# Shaping a minibinder against a BolA family protein

The target was a BolA family transcriptional regulator from Betaproteobacteria, or possibly one domain of it. Its site spanned a helix carrying both charged and hydrophobic side chains, a neighboring β-strand and nearby loops.

Target sequence: MRKLAVGSELEARLSANFPGAQIDLIDESHLHAGHAGAKAGGAHFRLRIVHSSFAGLSRVARHRLVYDAVSDWMPQRIHALSVQALSPEE

Starting 90-residue minibinder: MSEEEREREIRRRLAPKLEAVAERLAELTPDPEPAPEERARILARLRADIEAVVAADGAPAGFILARVDEIIASPGPLDEIMYLILQLGR

Computed backbone of the complex, before any changes:
């Protein structure tokens, strides 16, 4: 049985929660190796996600939707997640 | 009333005010990953605004401020910090 990397599982989870989204995900864990979070082994990601569900929502509301989709993985598997959430018309 | 029930009631009562603080700061801070000095100023303002919300409520809510101090110490982007603050009201 092949074990998927955290980034691949994260992308799959986001695709399931935001069907049809454009997802660009970058693993930035190497930039945080000296922090307490890196000591705990959690990953750091940068996410750009485009989806129609973000239309008309404030930045806080858009980010709430994204973080809610992955909150059960925080902080153990995902130590930090930088989000840019856009609607298709942006 | 148990301590857990009292704390849940305080969180529920403060939730909309914590959301208002987060929304206002997000409007004032379009860059969720500012330079370290600017980040520190923004987090200090967030802490002060939440302290004012707690003080105006009047109930003993030191547990909220203690949790806020832990959240603010997180290395994640400001939007993740604001999301974690919102979770205090749930």
């Amino acid at each position: 049985m092949r074990k998927l990397a955290v980034g691949s599982e994260l992308e799959a989870r986001l695709s399931a929660n935001f069907p049809g989204a454009q997802i660009d995900l970058i693993d930035e864990s190497h930039l945080h190796a000296g922090h307490a979070g890196a000591k705990a082994g959690g990953a750091h990601f940068r996410l750009r996600i485009v989806h129609s569900s973000f239309a008309g929502l404030s930045r806080v509301a858009r980010h709430r939707l994204v973080y809610d989709a992955v909150s059960d993985w925080m902080p153990q598997r995902i130590h930090a997640l930088s989000v840019q959430a856009l609607s298709p018309e942006e | 009333m148990s301590e857990e029930e009292r704390e849940r009631e305080i969180r529920r009562r403060l939730a909309p005010k914590l959301e208002a603080v987060a929304e206002r700061l997000a409007e004032l801070t379009p860059d969720p990953e500012p330079a370290p000095e600017e980040r520190a100023r923004i987090l200090a303002r967030l802490r002060a605004d939440i302290e004012a919300v707690v003080a105006a409520d009047g109930a003993p809510a030191g547990f909220i401020l203690a949790r806020v101090d832990e959240i603010i110490a997180s290395p994640g982007p400001l939007d993740e910090i604001m999301y974690l603050i919102l979770q205090l009201g749930r």

All structures and outcomes were computed, and none was measured.

At the start, the binder's first helix and the following loop met target Ser58, Arg59, Val60 and Arg64. Its fourth helix lay against target His63, Arg64, Tyr67 and Asp68, while the preceding loop reached target His79, Leu81 and Ser82. Each trial mutated the binder and was compared with the parent, the best design up to that point.

## Trial 1: Glu19→Asp/Glu33→Asp/Tyr83→Asp

The first variant carried Glu19→Asp/Glu33→Asp/Tyr83→Asp, and its predicted affinity worsened greatly. No reliable binding arrangement emerged. In the parent, binder Glu19 and Glu33 formed salt bridges with target Arg64 and Arg46, respectively, and binder Tyr83 lay against target Arg64, Tyr67 and Asp68, hydrogen-bonding to the last. Shorter acids may have fallen short of the arginines, and Asp83 may have repelled target Asp68, but these effects could not be separated.

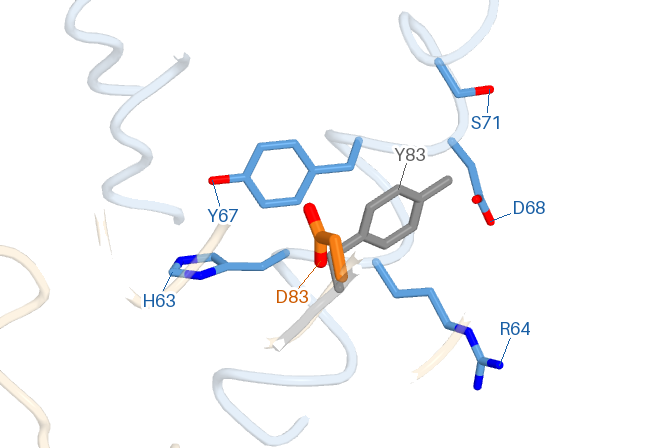
Binder Tyr83→Asp is laid onto the parent's pose near target Arg64, Tyr67 and Asp68, with the old side chain gray, the new one orange and target residues blue. Each close-up shows one of several predicted models, with close polar atoms joined by dashes; the discussion ignores those that don't recur across predictions.

## Trial 2: Ala66→Glu

With Ala66→Glu in place, predicted binding rose. Neither side chain at this position in the binder's third helix made lasting contact with the target, so the contacts did not explain the gain. This variant became the parent.

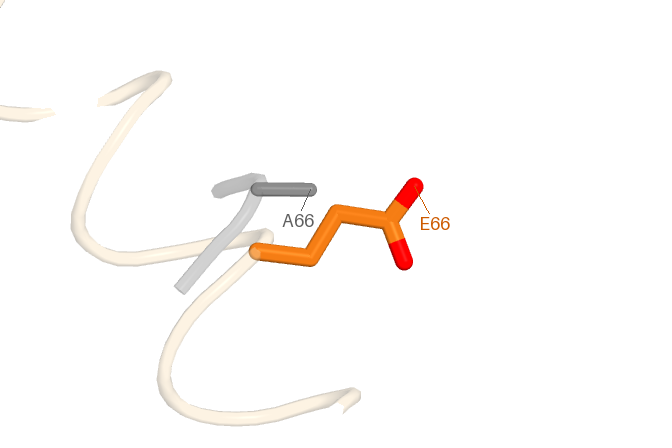
Binder Ala66→Glu is shown, with no target residue close enough to be drawn.

## Trial 3: Ala26→Ser/Glu80→Gln

In the Ala26→Ser/Glu80→Gln variant, predicted recognition of the target was about equal to the parent's. Binder Ser26, in the first helix, kept the backbone hydrogen bond to target Arg59. In the fourth helix, Gln80 still engaged target Tyr67 and the Leu81 backbone, giving up contact with Met74 but adding a hydrogen bond to the His79 backbone. A negative charge therefore seemed unnecessary here. The parent was retained.

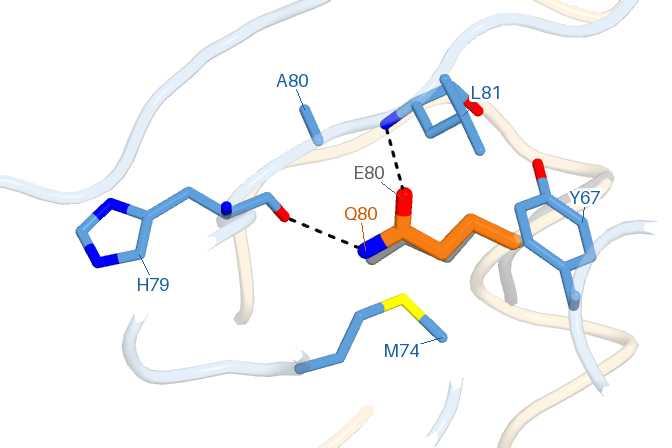
Binder Glu80→Gln is shown with target Tyr67, Met74, His79 and Leu81.

## Trial 4: Gly76→Tyr

The prediction for Gly76→Tyr was a setback. The glycine, in the loop before the binder's fourth helix, had no persistent partner. Tyrosine hydrogen-bonded to target Glu28 and nestled against Phe45 and the Ala80–Ser82 strand. However, the binder shifted, losing among other contacts the salt bridge from its Asp79 to target Arg59. In this setting, accommodating the ring apparently cost more than it contributed, and the mutation was not kept.

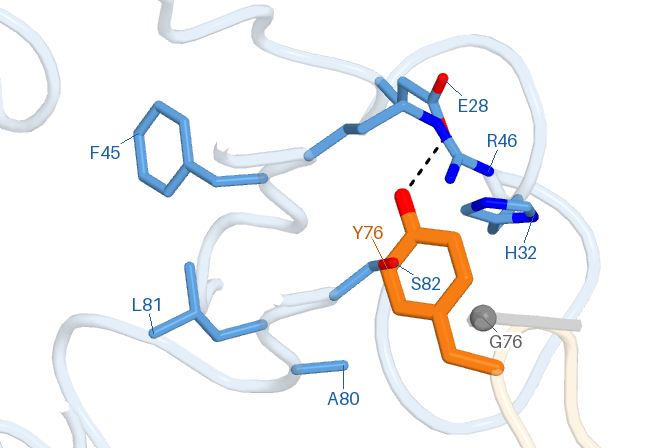
Binder Gly76→Tyr is shown near target Glu28, Phe45 and Ala80–Ser82, with the old binder laid onto the new pose.

## Trial 5: Glu23→Met/Glu80→Ser/Leu86→Gln

Next came Glu23→Met/Glu80→Ser/Leu86→Gln, and modelled affinity worsened. Binder Glu23, in the first helix, had hydrogen-bonded to target Ser58 and rested on Val60, whereas methionine only grazed Arg64. Binder Ser80 kept its hold on target Tyr67 but no longer reached Met74 or Leu81. Further along the fourth helix, Gln86 replaced packing against target Arg64 with a hydrogen bond. The losses at binder positions 23 and 80 plausibly outweighed that bond, and the parent stood.

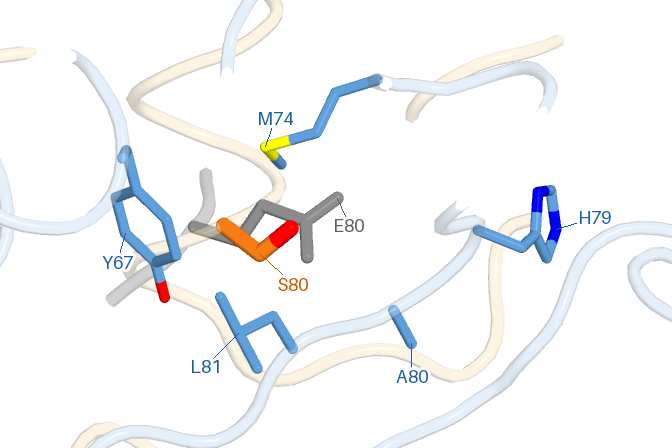
Binder Glu80→Ser is shown with target Tyr67, Met74 and Leu81.

## Trial 6: Ala26→Ser/Asp79→Pro

With Ala26→Ser/Asp79→Pro in place, expected binding fell steeply. The complex could not be modelled with confidence. Since Ser26 had been tolerated in trial 3, suspicion fell on the proline. It removed the acid with which the binder's fourth helix engaged target Arg59 and His63, and it also constrained the backbone and eliminated an amide hydrogen. The variant was discarded.

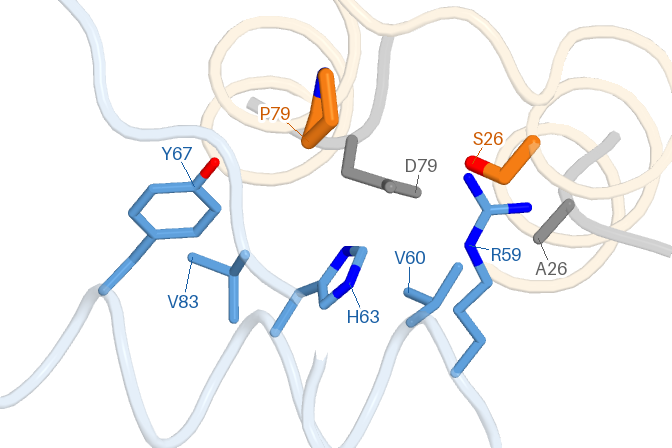
Binder Asp79→Pro and Ala26→Ser are shown near target Arg59, Val60 and His63.

## Trial 7: Glu38→Thr/Gly76→Tyr

In the Glu38→Thr/Gly76→Tyr variant, predicted recognition was far poorer than in the parent. The binder docked differently, and its Tyr76 retained only the bond to target Glu28 and packing against Ser82 from the patch seen in trial 4. Position 38, in the binder's second helix, had no regular partner before or after, so any effect was presumably indirect. Neither mutation was kept.

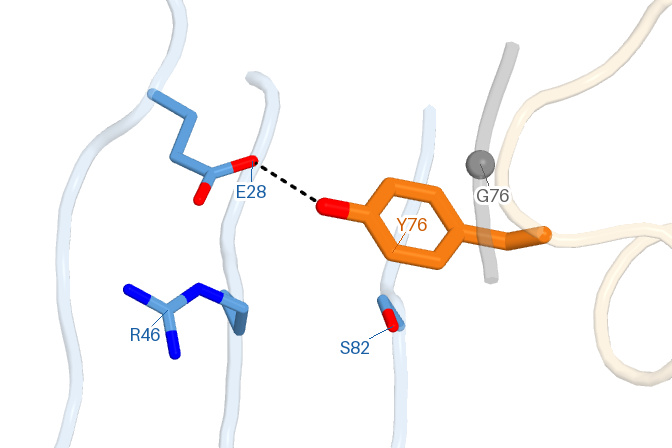
Binder Gly76→Tyr is shown near target Glu28, Arg46 and Ser82, with the old binder laid onto the new pose.

## Trial 8: Gly76→Tyr/Asp79→Ser/Glu80→Gln

The prediction for Gly76→Tyr/Asp79→Ser/Glu80→Gln was an improvement. The binder shifted, and its Tyr76 bonded to target Glu28 while lying across His44–Arg46 and Ala80–Ser82. Binder Ser79 gave up the aspartate's links to target Arg59 and His63 for hydrogen bonds involving Tyr67 and the Val83 backbone. Binder Gln80 rested on target Ala80 and kept the bond to the Leu81 backbone, although binder Tyr83 lost contact with target Arg64 and Asp68.

Tyrosine alone had been unfavorable, so the mutations probably cooperated: a small, neutral residue at binder position 79 may have suited the placement that the ring required. All three were carried into the new parent.

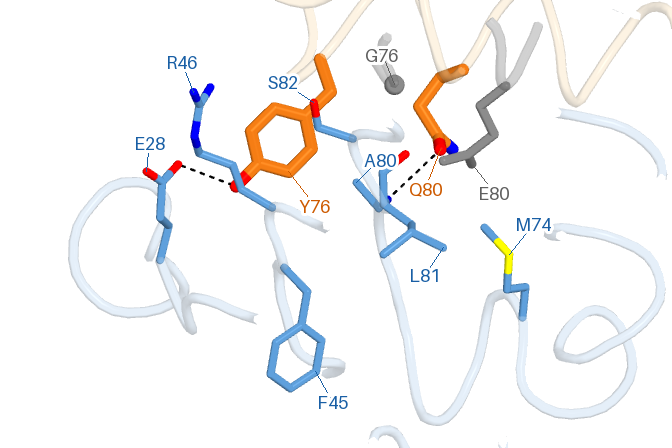
Binder Glu80→Gln and Gly76→Tyr are shown with target Glu28, Phe45, Arg46 and Ala80–Ser82.

## Trial 9: Pro32→Thr/Tyr83→Leu/Leu86→Glu

Pro32→Thr/Tyr83→Leu/Leu86→Glu was introduced, and predicted affinity worsened greatly. No dependable complex was obtained. In the parent, the binder's loop residue Pro32 touched target Val83 and Gln84, its Tyr83 covered target Tyr67 and Met74, and its Leu86 met target His63 and Arg64. Altering all three packing surfaces together left the cause unresolved, and the parent was retained.

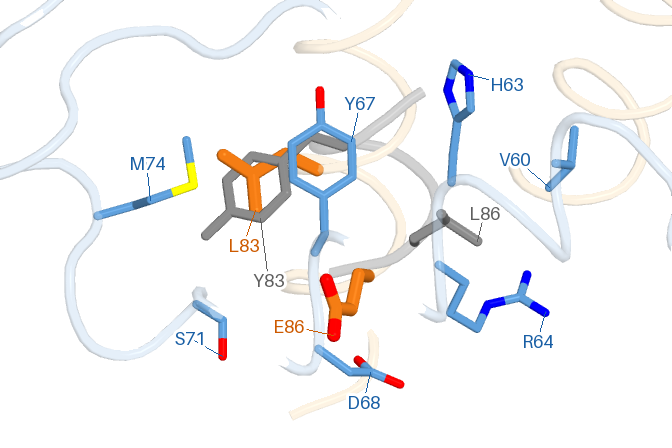
Binder Leu86→Glu and Tyr83→Leu are shown near target His63, Arg64, Tyr67 and Met74.

## Trial 10: Ser79→Glu/Tyr83→Ile

With Ser79→Glu/Tyr83→Ile in place, computed binding fell sharply. Binder Glu79 touched target Val83 but made neither of the serine's hydrogen bonds. Binder Ile83 kept contact with target Tyr67 and traded Met74 for His63. A long acid probably fitted poorly beside the strand, and a branched side chain may have been a poor substitute for a flat ring. Both were rejected.

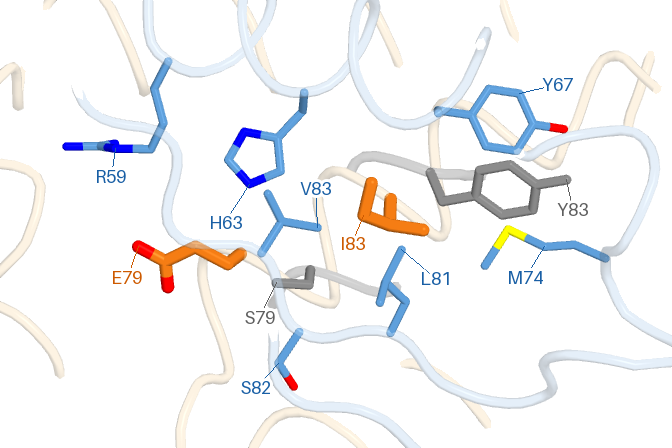
Binder Ser79→Glu and Tyr83→Ile are shown with target His63, Tyr67, Met74 and Val83.

## Trial 11: Glu33→Met/Gln87→His/Arg90→Tyr

In the Glu33→Met/Gln87→His/Arg90→Tyr variant, modelled recognition was much poorer than in the parent. The binder's placement became uncertain. Methionine removed the loop carboxylate that had bonded to target Ser82 beside Arg46, and tyrosine removed the C-terminal salt bridge to target Asp68. Binder Gln87, in the fourth helix, had lacked a consistent partner. No single mutation could be blamed, and none was kept.

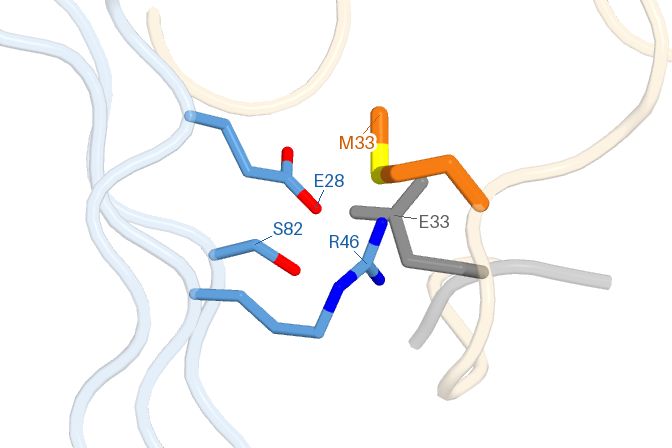
Binder Glu33→Met is shown near target Glu28, Arg46 and Ser82.

## Trial 12: Glu19→Arg

The prediction for Glu19→Arg was a setback. Binder Glu19 had formed a salt bridge with target Arg64. The arginine leaned on target Val60 but brought its own positive charge close to Arg64. Exchanging attraction for repulsion was the likely cause, and the parent kept its glutamate.

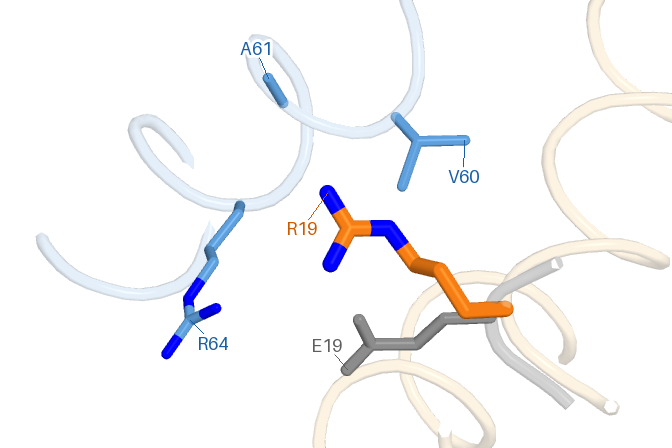
Binder Glu19→Arg is shown with target Val60, Ala61 and Arg64.

## Trial 13: Leu86→Phe/Arg90→Lys

Leu86→Phe/Arg90→Lys followed, and expected affinity worsened greatly. The binder moved, and its Phe86 lay on target Tyr67, Asp68 and Ser71 instead of His63 and Arg64. Binder Lys90 bonded to the backbone of target Ser71 and Met74 in place of the salt bridge to Asp68, while binder Pro32 and Glu33 lost their packing. The larger ring may have displaced the helix, although it was not tested alone. The parent stood.

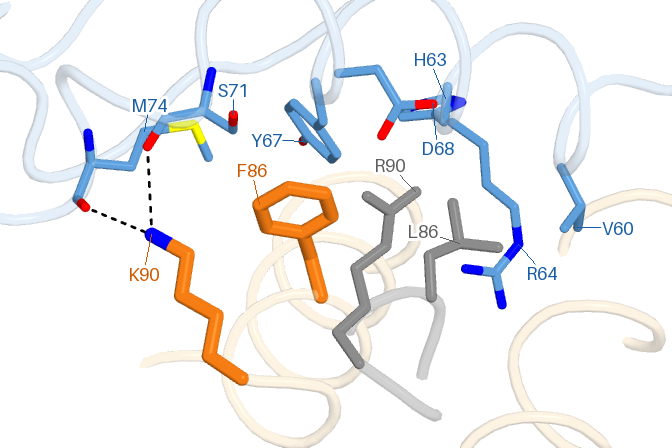
Binder Leu86→Phe and Arg90→Lys are shown with target Arg64, Tyr67, Asp68, Ser71 and Met74.

## Trial 14: Glu33→Lys/Gln80→Arg/Leu86→Phe

With Glu33→Lys/Gln80→Arg/Leu86→Phe in place, predicted binding fell. Binder Lys33 lost the contacts with target Arg46 and Ser82, and binder Arg80 bonded to the backbone of target His79 instead of Leu81. The binder shifted again, with Phe86 on the same patch as in trial 13. This recurrence suggested that phenylalanine encouraged the displacement. The variant was set aside.

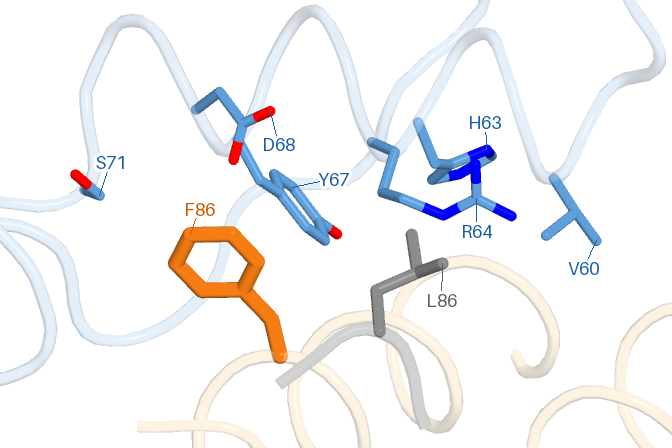
Binder Leu86→Phe is shown with target His63, Arg64, Tyr67, Asp68 and Ser71.

## Trial 15: Glu19→Asp/Tyr83→Ile/Arg90→Gly

In the Glu19→Asp/Tyr83→Ile/Arg90→Gly variant, predicted recognition was far poorer than in the parent. Binder Asp19, apparently too short, lost the salt bridge to target Arg64, and Gly90 lost the one to target Asp68. Binder Ile83 touched target Tyr67 but not Met74, and binder Ser79 and Gln80 also lost hydrogen bonds. The damage was spread across the interface, and the parent was retained.

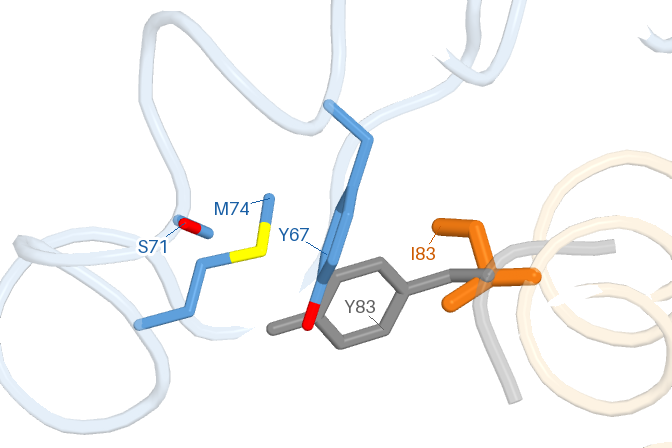
Binder Tyr83→Ile is shown with target Tyr67, Ser71 and Met74.

## Trial 16: Tyr76→Asp

The prediction for Tyr76→Asp was a large setback. Of the tyrosine's broad footprint, the aspartate contacted only target Ser82. The binder shifted, and its Glu23 lost the hydrogen bond to target Ser58. Although unhelpful alone in trial 4, the ring evidently supported this parent's arrangement in a way that a small acid could not. Tyrosine was kept.

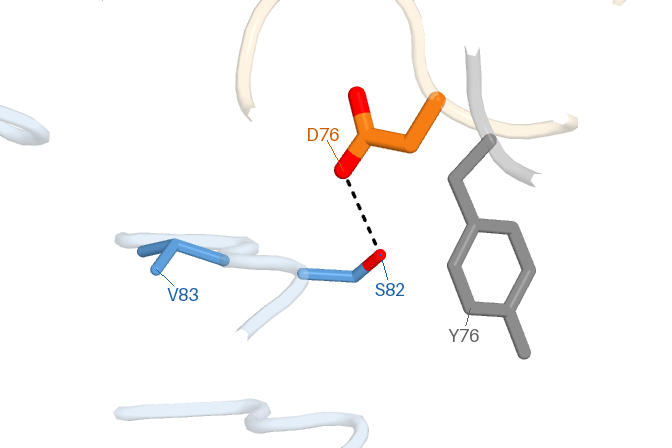
Binder Tyr76→Asp is shown near target Ser82 and Val83, with the old binder laid onto the new pose.

## Trial 17: Met82→Ala/Tyr83→Arg/Arg90→Met

Met82→Ala/Tyr83→Arg/Arg90→Met was introduced, and computed affinity worsened greatly. No convincing docking was found. Alanine trimmed a fourth-helix side chain that had rested on target Val60 and His63, arginine replaced the ring against target Tyr67 and Met74, and methionine removed the charge paired with target Asp68. Loss of packing along the helix was a plausible cause, and the variant was discarded.

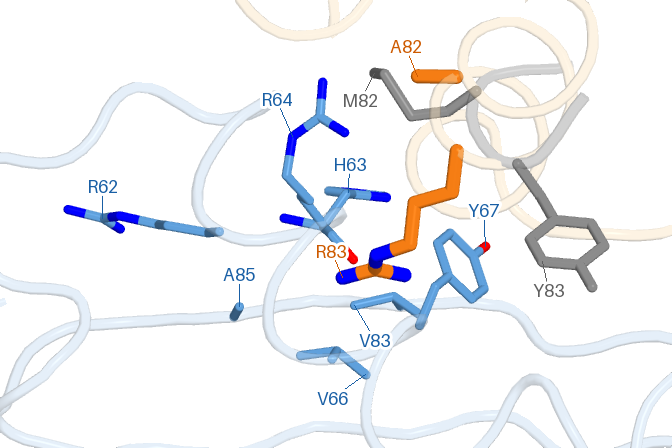
Binder Tyr83→Arg and Met82→Ala are laid onto the parent's pose near target His63, Arg64 and Tyr67.

## Trial 18: Pro32→Gly/Arg90→Ile

With Pro32→Gly/Arg90→Ile in place, predicted binding rose. Neither new residue held a lasting contact. Glycine gave up the packing against target Val83 and Gln84, while isoleucine removed both the salt bridge to target Asp68 and a like charge near Arg64. As the binder shifted, its Glu33 left target Arg46 and Ser82, but its Thr29 gained a hydrogen bond and its Asp31 a salt bridge, both to target Arg59. A more flexible loop, reduced repulsion or both may have helped. Both mutations were kept.

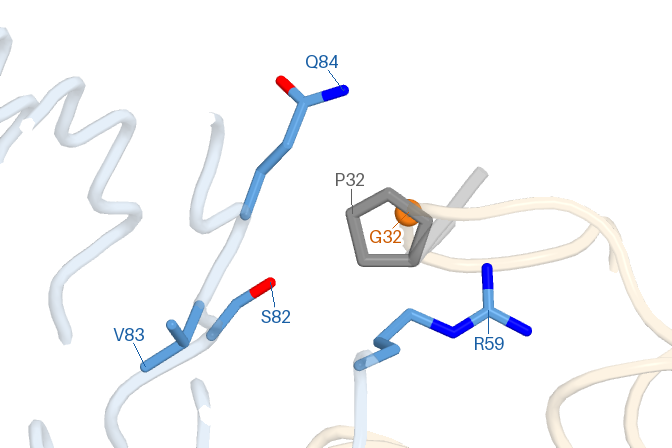
Binder Pro32→Gly is shown with target Arg59, Ser82, Val83 and Gln84.

## The final design

The trial 18 variant was the best overall. It combined Pro32→Gly/Ala66→Glu/Gly76→Tyr/Asp79→Ser/Glu80→Gln/Arg90→Ile, had a confidently modelled interface and was predicted to bind far better than the starting design.

Final sequence: MSEEEREREIRRRLAPKLEAVAERLAELTPDGEPAPEERARILARLRADIEAVVAADGAPAGFILERVDEIIASPYPLSQIMYLILQLGI

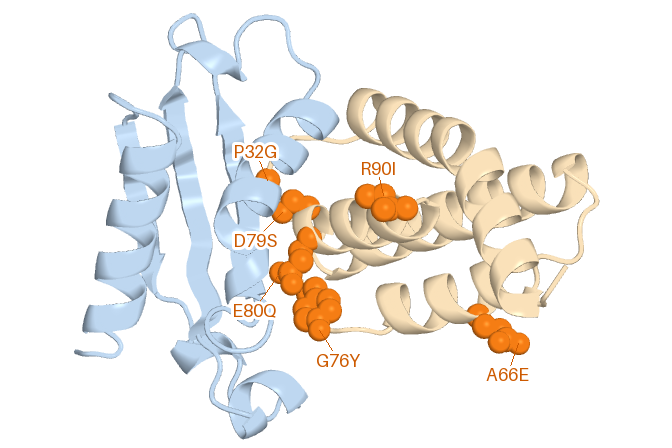
The final complex is shown with the target pale blue, the binder pale orange and side chains that differ from the start as orange spheres.

## What the predictions favored

The predictions favored acids facing the target's arginines. In the final design, binder Glu19 paired with target Arg64, and binder Asp31 paired with target Arg59, helped by hydrogen bonds from binder Ala26 and Thr29. Binder Glu23 engaged target Ser58 and Val60.

Along the target helix, they favored tyrosine at binder position 83, against target Arg64, Tyr67 and Asp68, and leucine at position 86, against target Arg64. Every variant that replaced either fared worse, though always alongside other mutations.

Near the target strand, they favored neutral hydrogen-bonding residues, a small serine at binder position 79 and a longer glutamine at 80, both reaching the target's backbone. Tyrosine at binder position 76 was favored only in their company. It finally rested on target His79, while binder Pro77 covered target Ala80–Ser82.

The clearest changes to avoid were a positive charge at binder position 19 and a small acid at 76. With less certainty, the predictions also disfavored a shortened acid at 19, proline or glutamate at 79, and phenylalanine at 86.